# A two-helix minibinder against a GntR-family regulator

The starting design was a 69-residue minibinder that laid both of its helices against a GntR-family transcriptional regulator from Bacillales.

Target sequence: MPLPIHLAVDSPIPIYRQITDQLQELILSGILPQGTSLPSIRILAKELGCSVITTRRAYQDLEVAGLIQTRQGLGTFVANVNQEKQDSHRLSTVEKDLRKTIESSFRMGVSESTLTTLFTQVLQQVKTESSKQGGSSDE

Starting design: SNAEAIAAFYEAVEEVVDRMFRVLKRIKRAIRRYGPDSPIGRRLRRIYRRLLRLYDFLGDFFYDWFSRQ

Predicted starting complex, target first:
């Protein structure tokens, strides 16, 4: 199954960095769990339509960062990423989404006080929905 | 040092490969825009194929070269 990677030609970010960043996100978010088999450098290059030197660089950087590991003769796999690193990434992702929403809200003219009230209301609504859904489906 | 020179060369190769990839994608976009069977589209398709072969060759060549370092 091909990895959900999108290469933005008009971005100033180098192509190998775009690959590294997107794989890191998938790994740290838990979408690609520990032990997941990754395509070879050549297969990934074919899937993305880029050079093998580019995917080699991306995998090299990910391996140096401890996010993937190569097992000789067996392939490349998602590494065991510690819980603290995953937790920190999860919090950073939430913060980025909140910042984006808050900035957009201010551009629309929503006041800080109104936004605070809306946040509290939505938070309680989501908590209620999660408790109801979790209570009905979990064992 | 020799290691620093190899690393600098690796970065230069990555920059060239990155630029070639972007040129290829822009040509492909232009082919779609003009139509692949138009006179301009046919010329662009020939250029694309030739550049793609060079891109693949250079990628493989430098991959093998850096593997020996």
């Amino acid at each position: 199954m091909p990895l959900p990677i999108h290469l933005a030609v008009d971005s100033p970010i180098p192509i190998y960095r775009q690959i590294t960043d997107q794989l890191q996100e998938l790994i740290l978010s838990g979408i690609l769990p520990q032990g997941t088999s990754l395509p070879s450098i050549r297969i990934l290059a074919k899937e993305l339509g880029c050079s093998v030197i580019t995917t080699r660089r991306a995998y090299q950087d990910l391996e140096v960062a401890g996010l993937i590991q190569t097992r000789q003769g067996l392939g490349t796999f998602v590494a065991n990423v510690n819980q603290e690193k995953q937790d920190s990434h999860r919090l950073s992702t939430v913060e980025k989404d909140l910042r984006k929403t808050i900035e957009s809200s201010f551009r629309m003219g929503v006041s800080e006080s109104t936004l605070t009230t809306l946040f509290t209301q939505v938070l309680q609504q989501v908590k209620t929905e999660s408790s109801k859904q979790g209570g009905s489906s979990d064992e | 040092s020799n290691a620093e020179a190899i690393a600098a060369f690796y970065e230069a190769v990555e920059e060239v490969v990155d630029r070639m990839f972007r040129v290829l994608k822009r040509i492909k976009r232009a082919i779609r825009r003009y139509g692949p069977d138009s006179p301009i589209g046919r010329r662009l398709r020939r250029i694309y194929r030739r550049l793609l072969r060079l891109y693949d060759f250079l990628g493989d060549f430098f991959y093998d070269w850096f593997s020996r370092q």

The binder's first helix ran from the target's helical residues Ile53 and Arg57, past Ile15, to the target loop carrying Val9 and Asp10. Its second helix lay along the target's Cys50 to Arg56 stretch and reached across to Arg42. All structures and shifts in binding were computed, and none was checked by measurement.

Every change was made in the binder and compared with the working design, meaning the best design up to that point.

## 1. Glu11Trp

Glu11, on the first helix, formed a salt bridge with the target's Arg57. With tryptophan in its place, predicted binding was weaker than for the starting design, which was retained. Trp11 rested against Arg57, and the binder's Phe21 picked up target Gly49, but this packing apparently did not repay the lost charge pair.

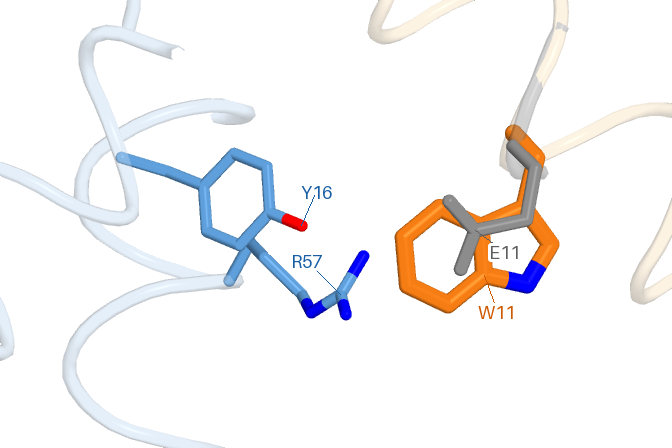
Glu11Trp beside target Tyr16 and Arg57, with the old side chain in gray, the new one in orange and target residues in blue. Only one of the repeated predictions is pictured each time, with dashes for its possible hydrogen bonds; the text counts only contacts that most of the models share.

## 2. Asp60Glu

Asp60, on the second helix, paired with the target's Arg42. Once it became glutamate, the starting design was outperformed in the prediction, and this variant became the working design. Glu60 made the same salt bridge, so the gain may have come from a longer side chain reaching the arginine more comfortably.

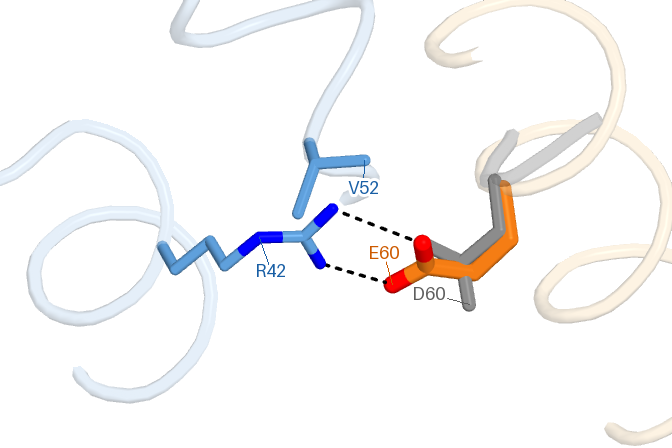
Asp60Glu with target Arg42 and Val52.

## 3. Arg26Phe and Tyr63Asn

On the first helix, Arg26 lay against target Val9 and paired with Asp10; on the second, Tyr63 rested on target Val52 and Arg56. The two changes counted as a heavy loss for predicted binding and were dropped. The variant could not be placed reliably on the target. Losing a charge pair at one end of the interface and ring packing at the other was a plausible cause, though their shares were unknown.

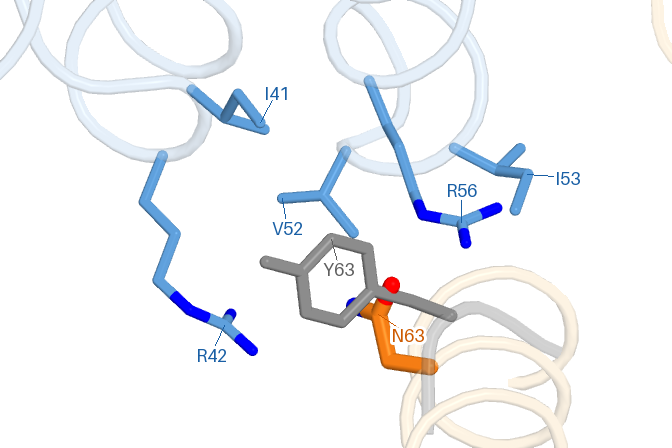
Tyr63Asn, overlaid on the earlier design's pose, with target Ile41, Arg42, Val52, Ile53 and Arg56.

## 4. Phe21Lys and Tyr63Phe

Phe21, on the first helix, sat among the target's Leu7, Ile15 and Cys50, while Tyr63 covered target Val52 and Arg56. Modelled binding after these changes deteriorated sharply, and neither was kept. No dependable arrangement of the complex emerged. Putting a charged lysine into a hydrophobic patch seemed more disruptive than removing a hydroxyl, but this design did not separate the two.

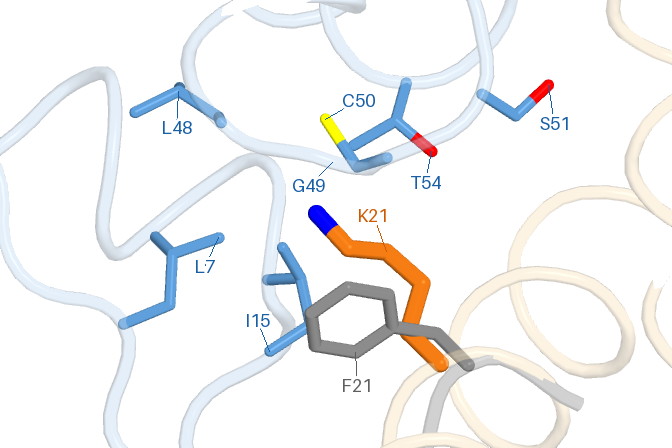
Phe21Lys, overlaid on the earlier design's pose, among target residues including Leu7, Ile15 and Cys50.

## 5. Asp18Phe

Asp18, midway along the first helix, hydrogen-bonded to the backbone of the target's Ile15. With phenylalanine there, computed binding was far weaker, and the working design stood. The binder's position became uncertain. A phenyl ring cannot replace a carboxylate as the partner of a backbone amide, and it was probably too bulky for so close an approach.

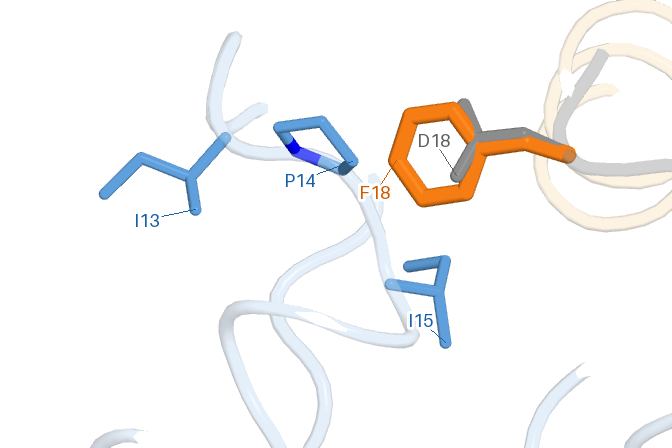
Asp18Phe, superimposed on the earlier design's pose, with target Ile13, Pro14 and Ile15.

## 6. Glu60Leu

Glu60 held the salt bridge to the target's Arg42. When leucine replaced it, the working design remained the better predicted binder and was kept. Leu60 only grazed target Arg42 and Val52. Taken with the aspartate comparison, this suggested that the position benefited from both negative charge and reach.

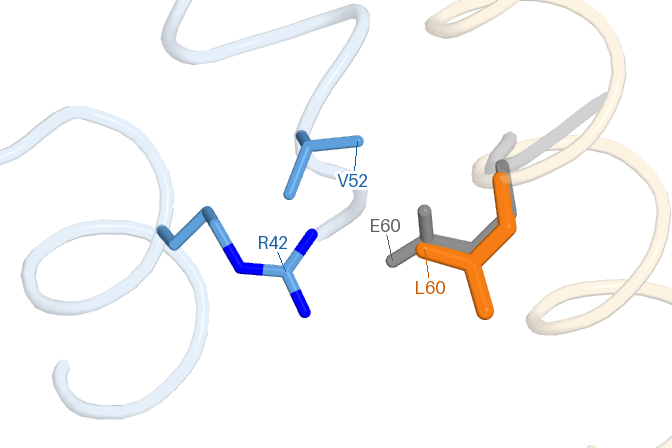
Glu60Leu with target Arg42 and Val52.

## 7. Leu52Arg and Tyr63Phe

Both changes lay on the second helix, where Leu52 had no lasting contact with the target and Tyr63 leaned on target Val52 and Arg56. The pair rated as a winner for predicted binding, and both entered the working design.

Arg52 hydrogen-bonded to the backbone of target Gly49. Phe63 kept the tyrosine's packing, touched target Ile41 and made a backbone hydrogen bond with target Arg56. The new polar anchor, a better-seated ring or both could have produced the gain.

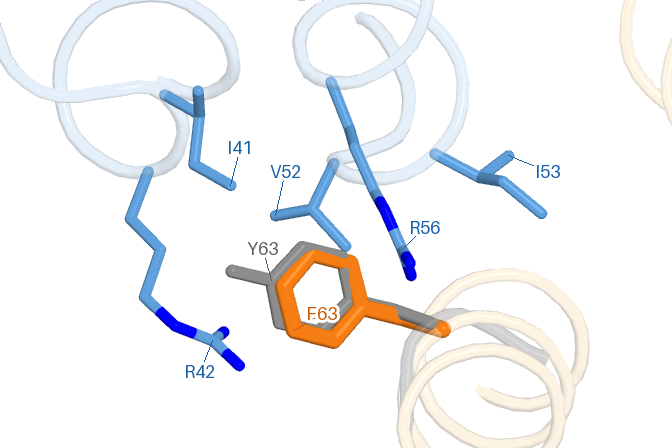
Tyr63Phe with target Ile41, Arg42, Val52, Ile53 and Arg56.

## 8. Glu14Leu

Glu14, on the first helix, lay against the target's Arg57 without forming a salt bridge. Predicted binding improved after the change to leucine, which was carried forward. Leu14 still touched Arg57 and also reached target Ile53. The site appeared to reward hydrophobic packing, with leucine covering the isoleucine and the arginine's aliphatic stem without burying a charge.

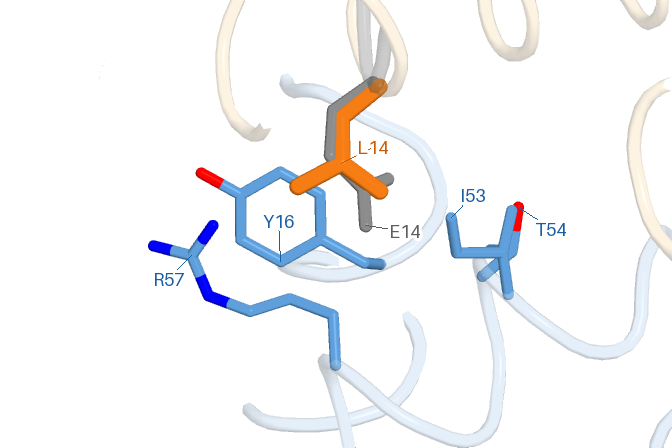
Glu14Leu with target Tyr16, Ile53, Thr54 and Arg57.

## 9. Gly59Leu

Gly59, on the second helix, only brushed the target's Ser51, Val52 and Ile53. With leucine in place, binding was predicted to be much weaker, and the change was rejected. There was no trustworthy placement from which to read new contacts. Glycine probably allowed the helix to lie close to the target, leaving no room for a large side chain.

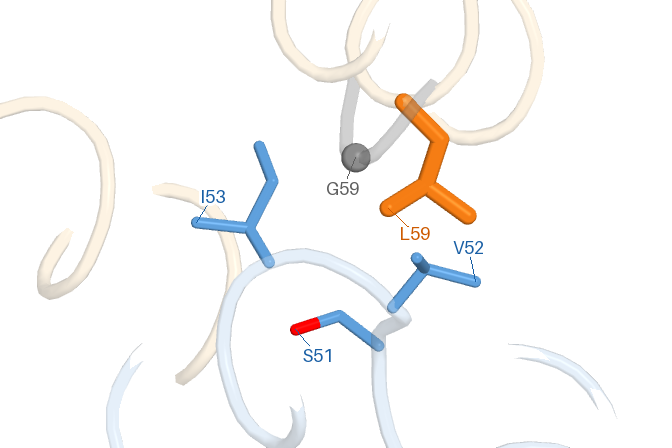
Gly59Leu with target Ser51, Val52 and Ile53.

## 10. Arg26Met and Phe66Glu

Arg26 bonded to the backbone of target Val9 and paired with Asp10, while Phe66, near the end of the second helix, covered target Ile53. With both replaced, the working design was by far the better binder in the model and stayed unchanged. The variant found no convincing fit. Methionine could not supply arginine's polar bonds, and glutamate would have set a charge beside a hydrophobic residue; either might have driven the loss.

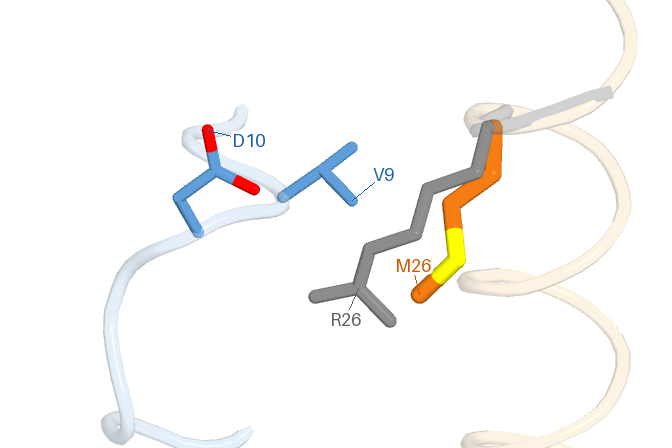
Arg26Met, overlaid on the earlier design's pose, with target Val9 and Asp10.

## 11. Tyr10Phe

Tyr10, early in the first helix, rested on the target's Ile53 and Arg57 and hydrogen-bonded to its Gln60. The change counted as neutral for predicted binding and was not adopted. Phe10 kept the packing without the hydrogen bond, and the binder's Phe66 slipped off Ile53. The hydroxyl seemed to add little, perhaps because water could satisfy Gln60 equally well.

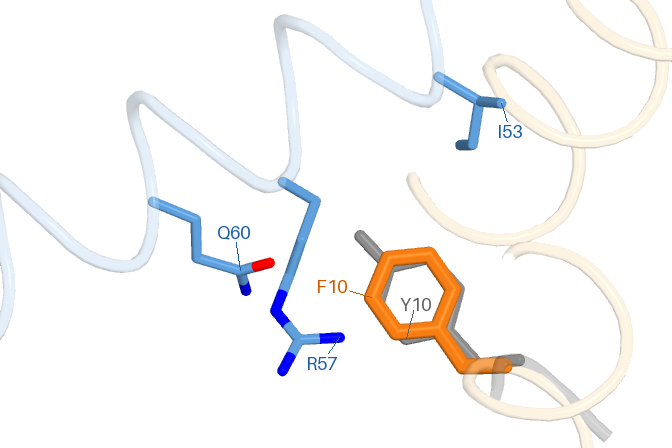
Tyr10Phe with target Ile53, Arg57 and Gln60.

## 12. Phe62Trp

Phe62, on the second helix, made only glancing contact with the target's Ile53. Computed binding remained comparable after the change to tryptophan, so phenylalanine stayed. Trp62 touched Ile53 just as lightly, while the binder's Phe63 regained an intermittent contact with target Ile41. The larger ring presumably lay mostly outside the interface.

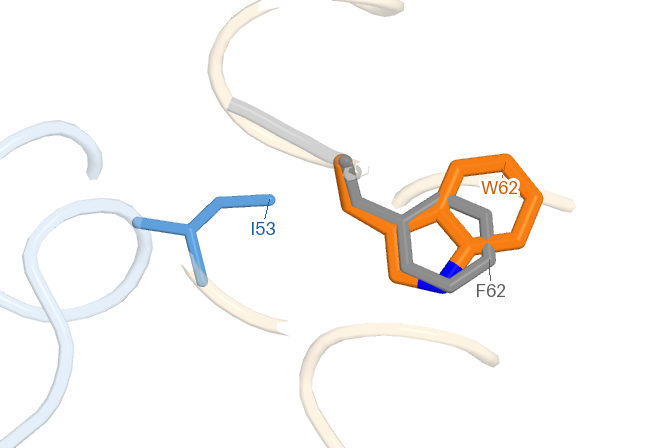
Phe62Trp with target Ile53.

## 13. Arg29Pro and Tyr55Trp

Arg29, late in the first helix, paired with target Asp10. Tyr55, on the second, lay over target Cys50 and Ser51 and bonded to the Ser51 backbone. With both changes in place, predicted binding was far weaker, and they were discarded.

Pro29 made no stable contact, and Trp55 kept the packing but lost the hydrogen bond. The binder shifted, separating its Phe21 from target Leu7 and breaking the bonds from Arg52 to target Gly49 and from Phe63 to target Arg56. Proline may have distorted the helix, or the larger ring may have pushed the binder aside.

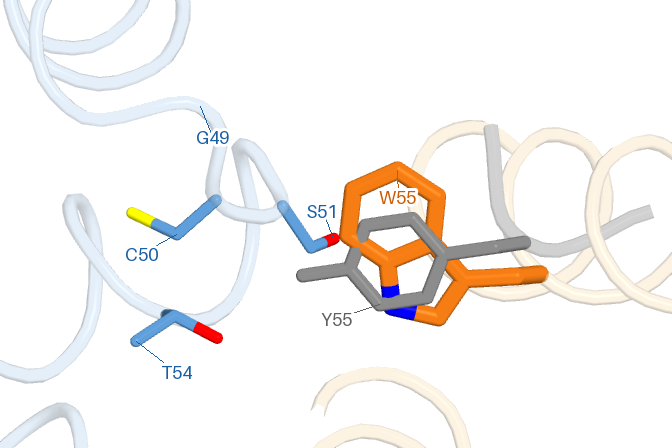
Tyr55Trp with target Gly49, Cys50, Ser51 and Thr54.

## 14. Phe21Trp

Phe21 occupied the patch formed by the target's Leu7, Ile15 and Cys50. When tryptophan took over, the working design was matched in predicted binding and was retained. Trp21 kept those contacts, reached target Val9 and bonded to the backbone of target Gly49; the binder's Phe63 also touched target Ile41. The patch seemed to accept either aromatic ring, but the contacts did not explain why the additions brought no gain.

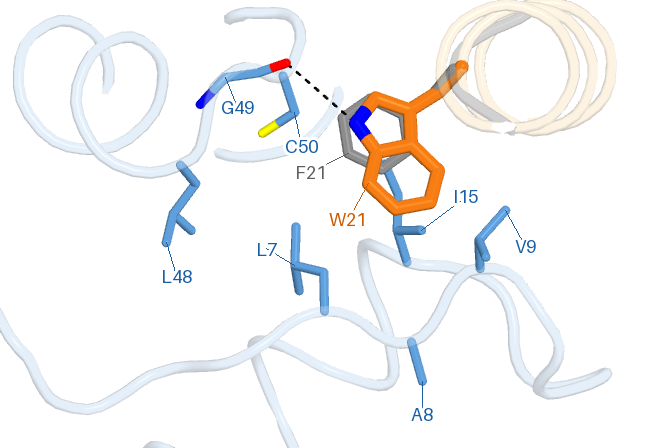
Phe21Trp among target residues including Leu7, Val9, Ile15, Gly49 and Cys50.

## 15. Tyr10Gln

Tyr10 touched target Ile53 and Arg57 and bonded to target Gln60. Glutamine there rated as neutral for modelled binding and was not carried forward. Gln10 had no persistent contact with the target, but the binder's Phe62 and Phe63 settled onto Ile53. They may have compensated for the missing ring, or position 10 may simply have contributed little.

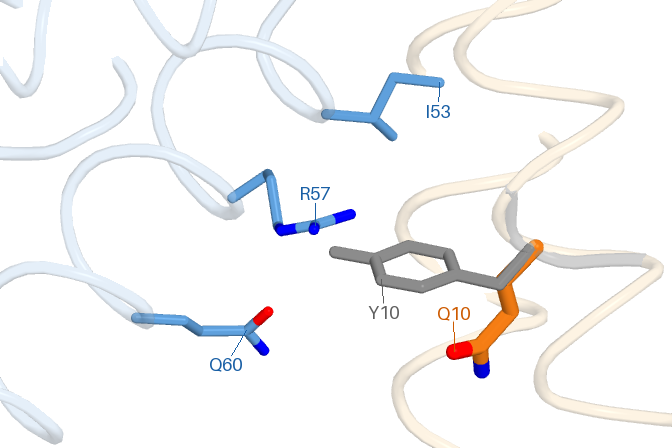
Tyr10Gln with target Ile53, Arg57 and Gln60.

## 16. Ser1Gly

Ser1, in the loop at the binder's amino terminus, had no regular partner on the target. Expected binding after the change remained about the same, and serine was kept. Gly1 was no more engaged, as might be expected of a chain end away from the interface.

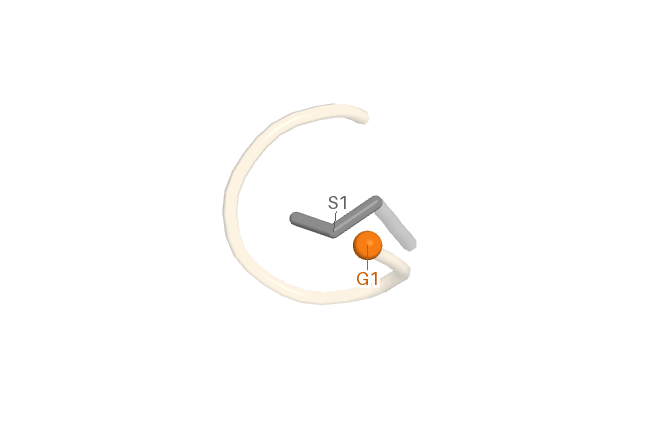
Ser1Gly, with no target residue near enough to be drawn.

## 17. Arg29Phe and Tyr55Thr

Arg29 formed a salt bridge with target Asp10, and Tyr55 covered target Cys50 and Ser51 while bonding to the latter's backbone. With these changes in place, predicted binding was weaker, and the working design stood. Neither new residue held a contact with the target, although the binder's Phe63 touched target Ile41.

Either set of lost contacts could have accounted for the decline. It was milder than in design 13, which suggested that proline or tryptophan had imposed a further structural cost there.

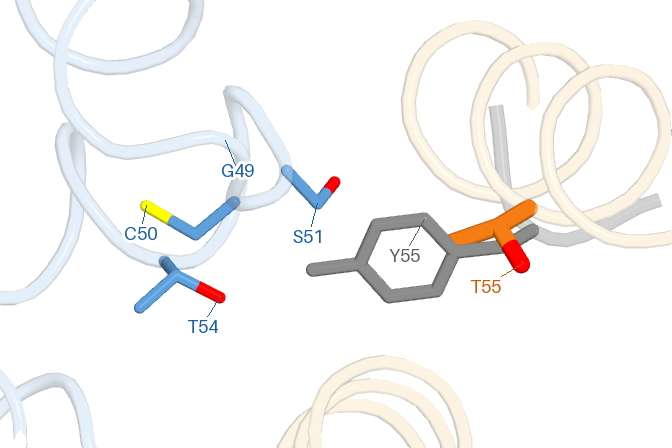
Tyr55Thr with target Gly49, Cys50, Ser51 and Thr54.

## 18. Glu11Asp and Phe63Tyr

Glu11 paired with target Arg57, while Phe63 rested on target Val52 and Arg56 and made a backbone hydrogen bond with the latter. When both changes were made, the working design was equalled in the prediction, and neither was adopted.

Asp11 preserved the salt bridge, and Tyr63 lay against target Ile41, Val52 and Arg56 without the backbone bond. The binder's Tyr10 replaced its Ser67 as a hydrogen-bond partner of Arg56, Leu14 reached target Tyr16, and Phe66 left target Ile53. Keeping an acid and an aromatic ring appeared to suffice, though opposing effects could have cancelled.

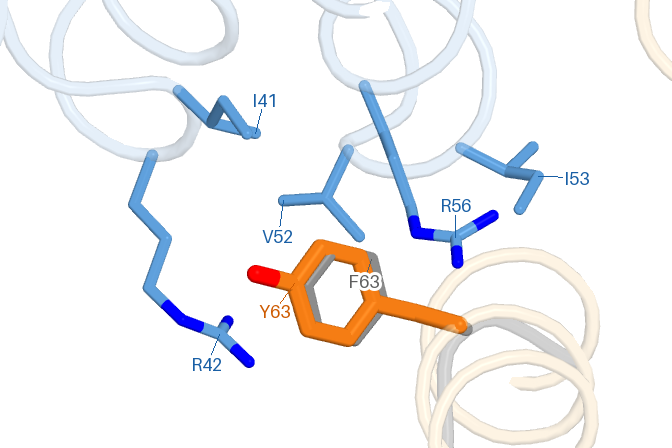
Phe63Tyr with target Ile41, Arg42, Val52, Ile53 and Arg56.

## The final design

The best design overall was design 8, which carried Glu14Leu, Leu52Arg, Asp60Glu and Tyr63Phe. It was predicted to bind far better than the starting design, and its interface was modelled with confidence.

Final sequence: SNAEAIAAFYEAVLEVVDRMFRVLKRIKRAIRRYGPDSPIGRRLRRIYRRLRRLYDFLGEFFFDWFSRQ

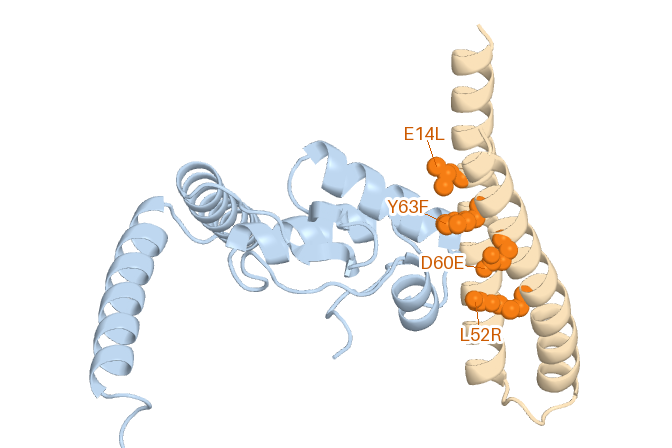
The whole final complex, with the target in pale blue, the binder in pale orange and side chains that differ from the start as orange spheres.

## What the target wanted from a binder

The predictions favored hydrophobic cover on two target patches. Around target Ile53, the binder did better with leucine than glutamate at position 14, alongside its Val17 and Phe66. Against target Leu7, Ile15 and Cys50, either phenylalanine or tryptophan served at position 21. An aromatic ring also suited position 63, over target Val52 and Arg56, and glycine at 59 probably preserved the close fit.

Around this core, the predictions favored complementary charges: an acid at binder position 11 for target Arg57, and glutamate at 60 for target Arg42. The binder's Asp18, Arg22, Arg52 and Tyr55 bonded to the target backbone, while its Arg26 and Arg29 faced target Asp10. Of these six, only Asp18 was tested alone, and Arg22 was never varied. Binder positions 1, 10 and 62 tolerated the changes tried.

The clearest things to avoid were bulky hydrophobic residues at 18 and 59, followed by hydrophobic replacements for the acids at 11 and 60. Paired changes argued less directly against charge at 21 or 66, proline at 29, and giving up the arginines at 26 and 29, the tyrosine at 55 or the ring at 63. Extra contacts alone did not ensure stronger predicted binding.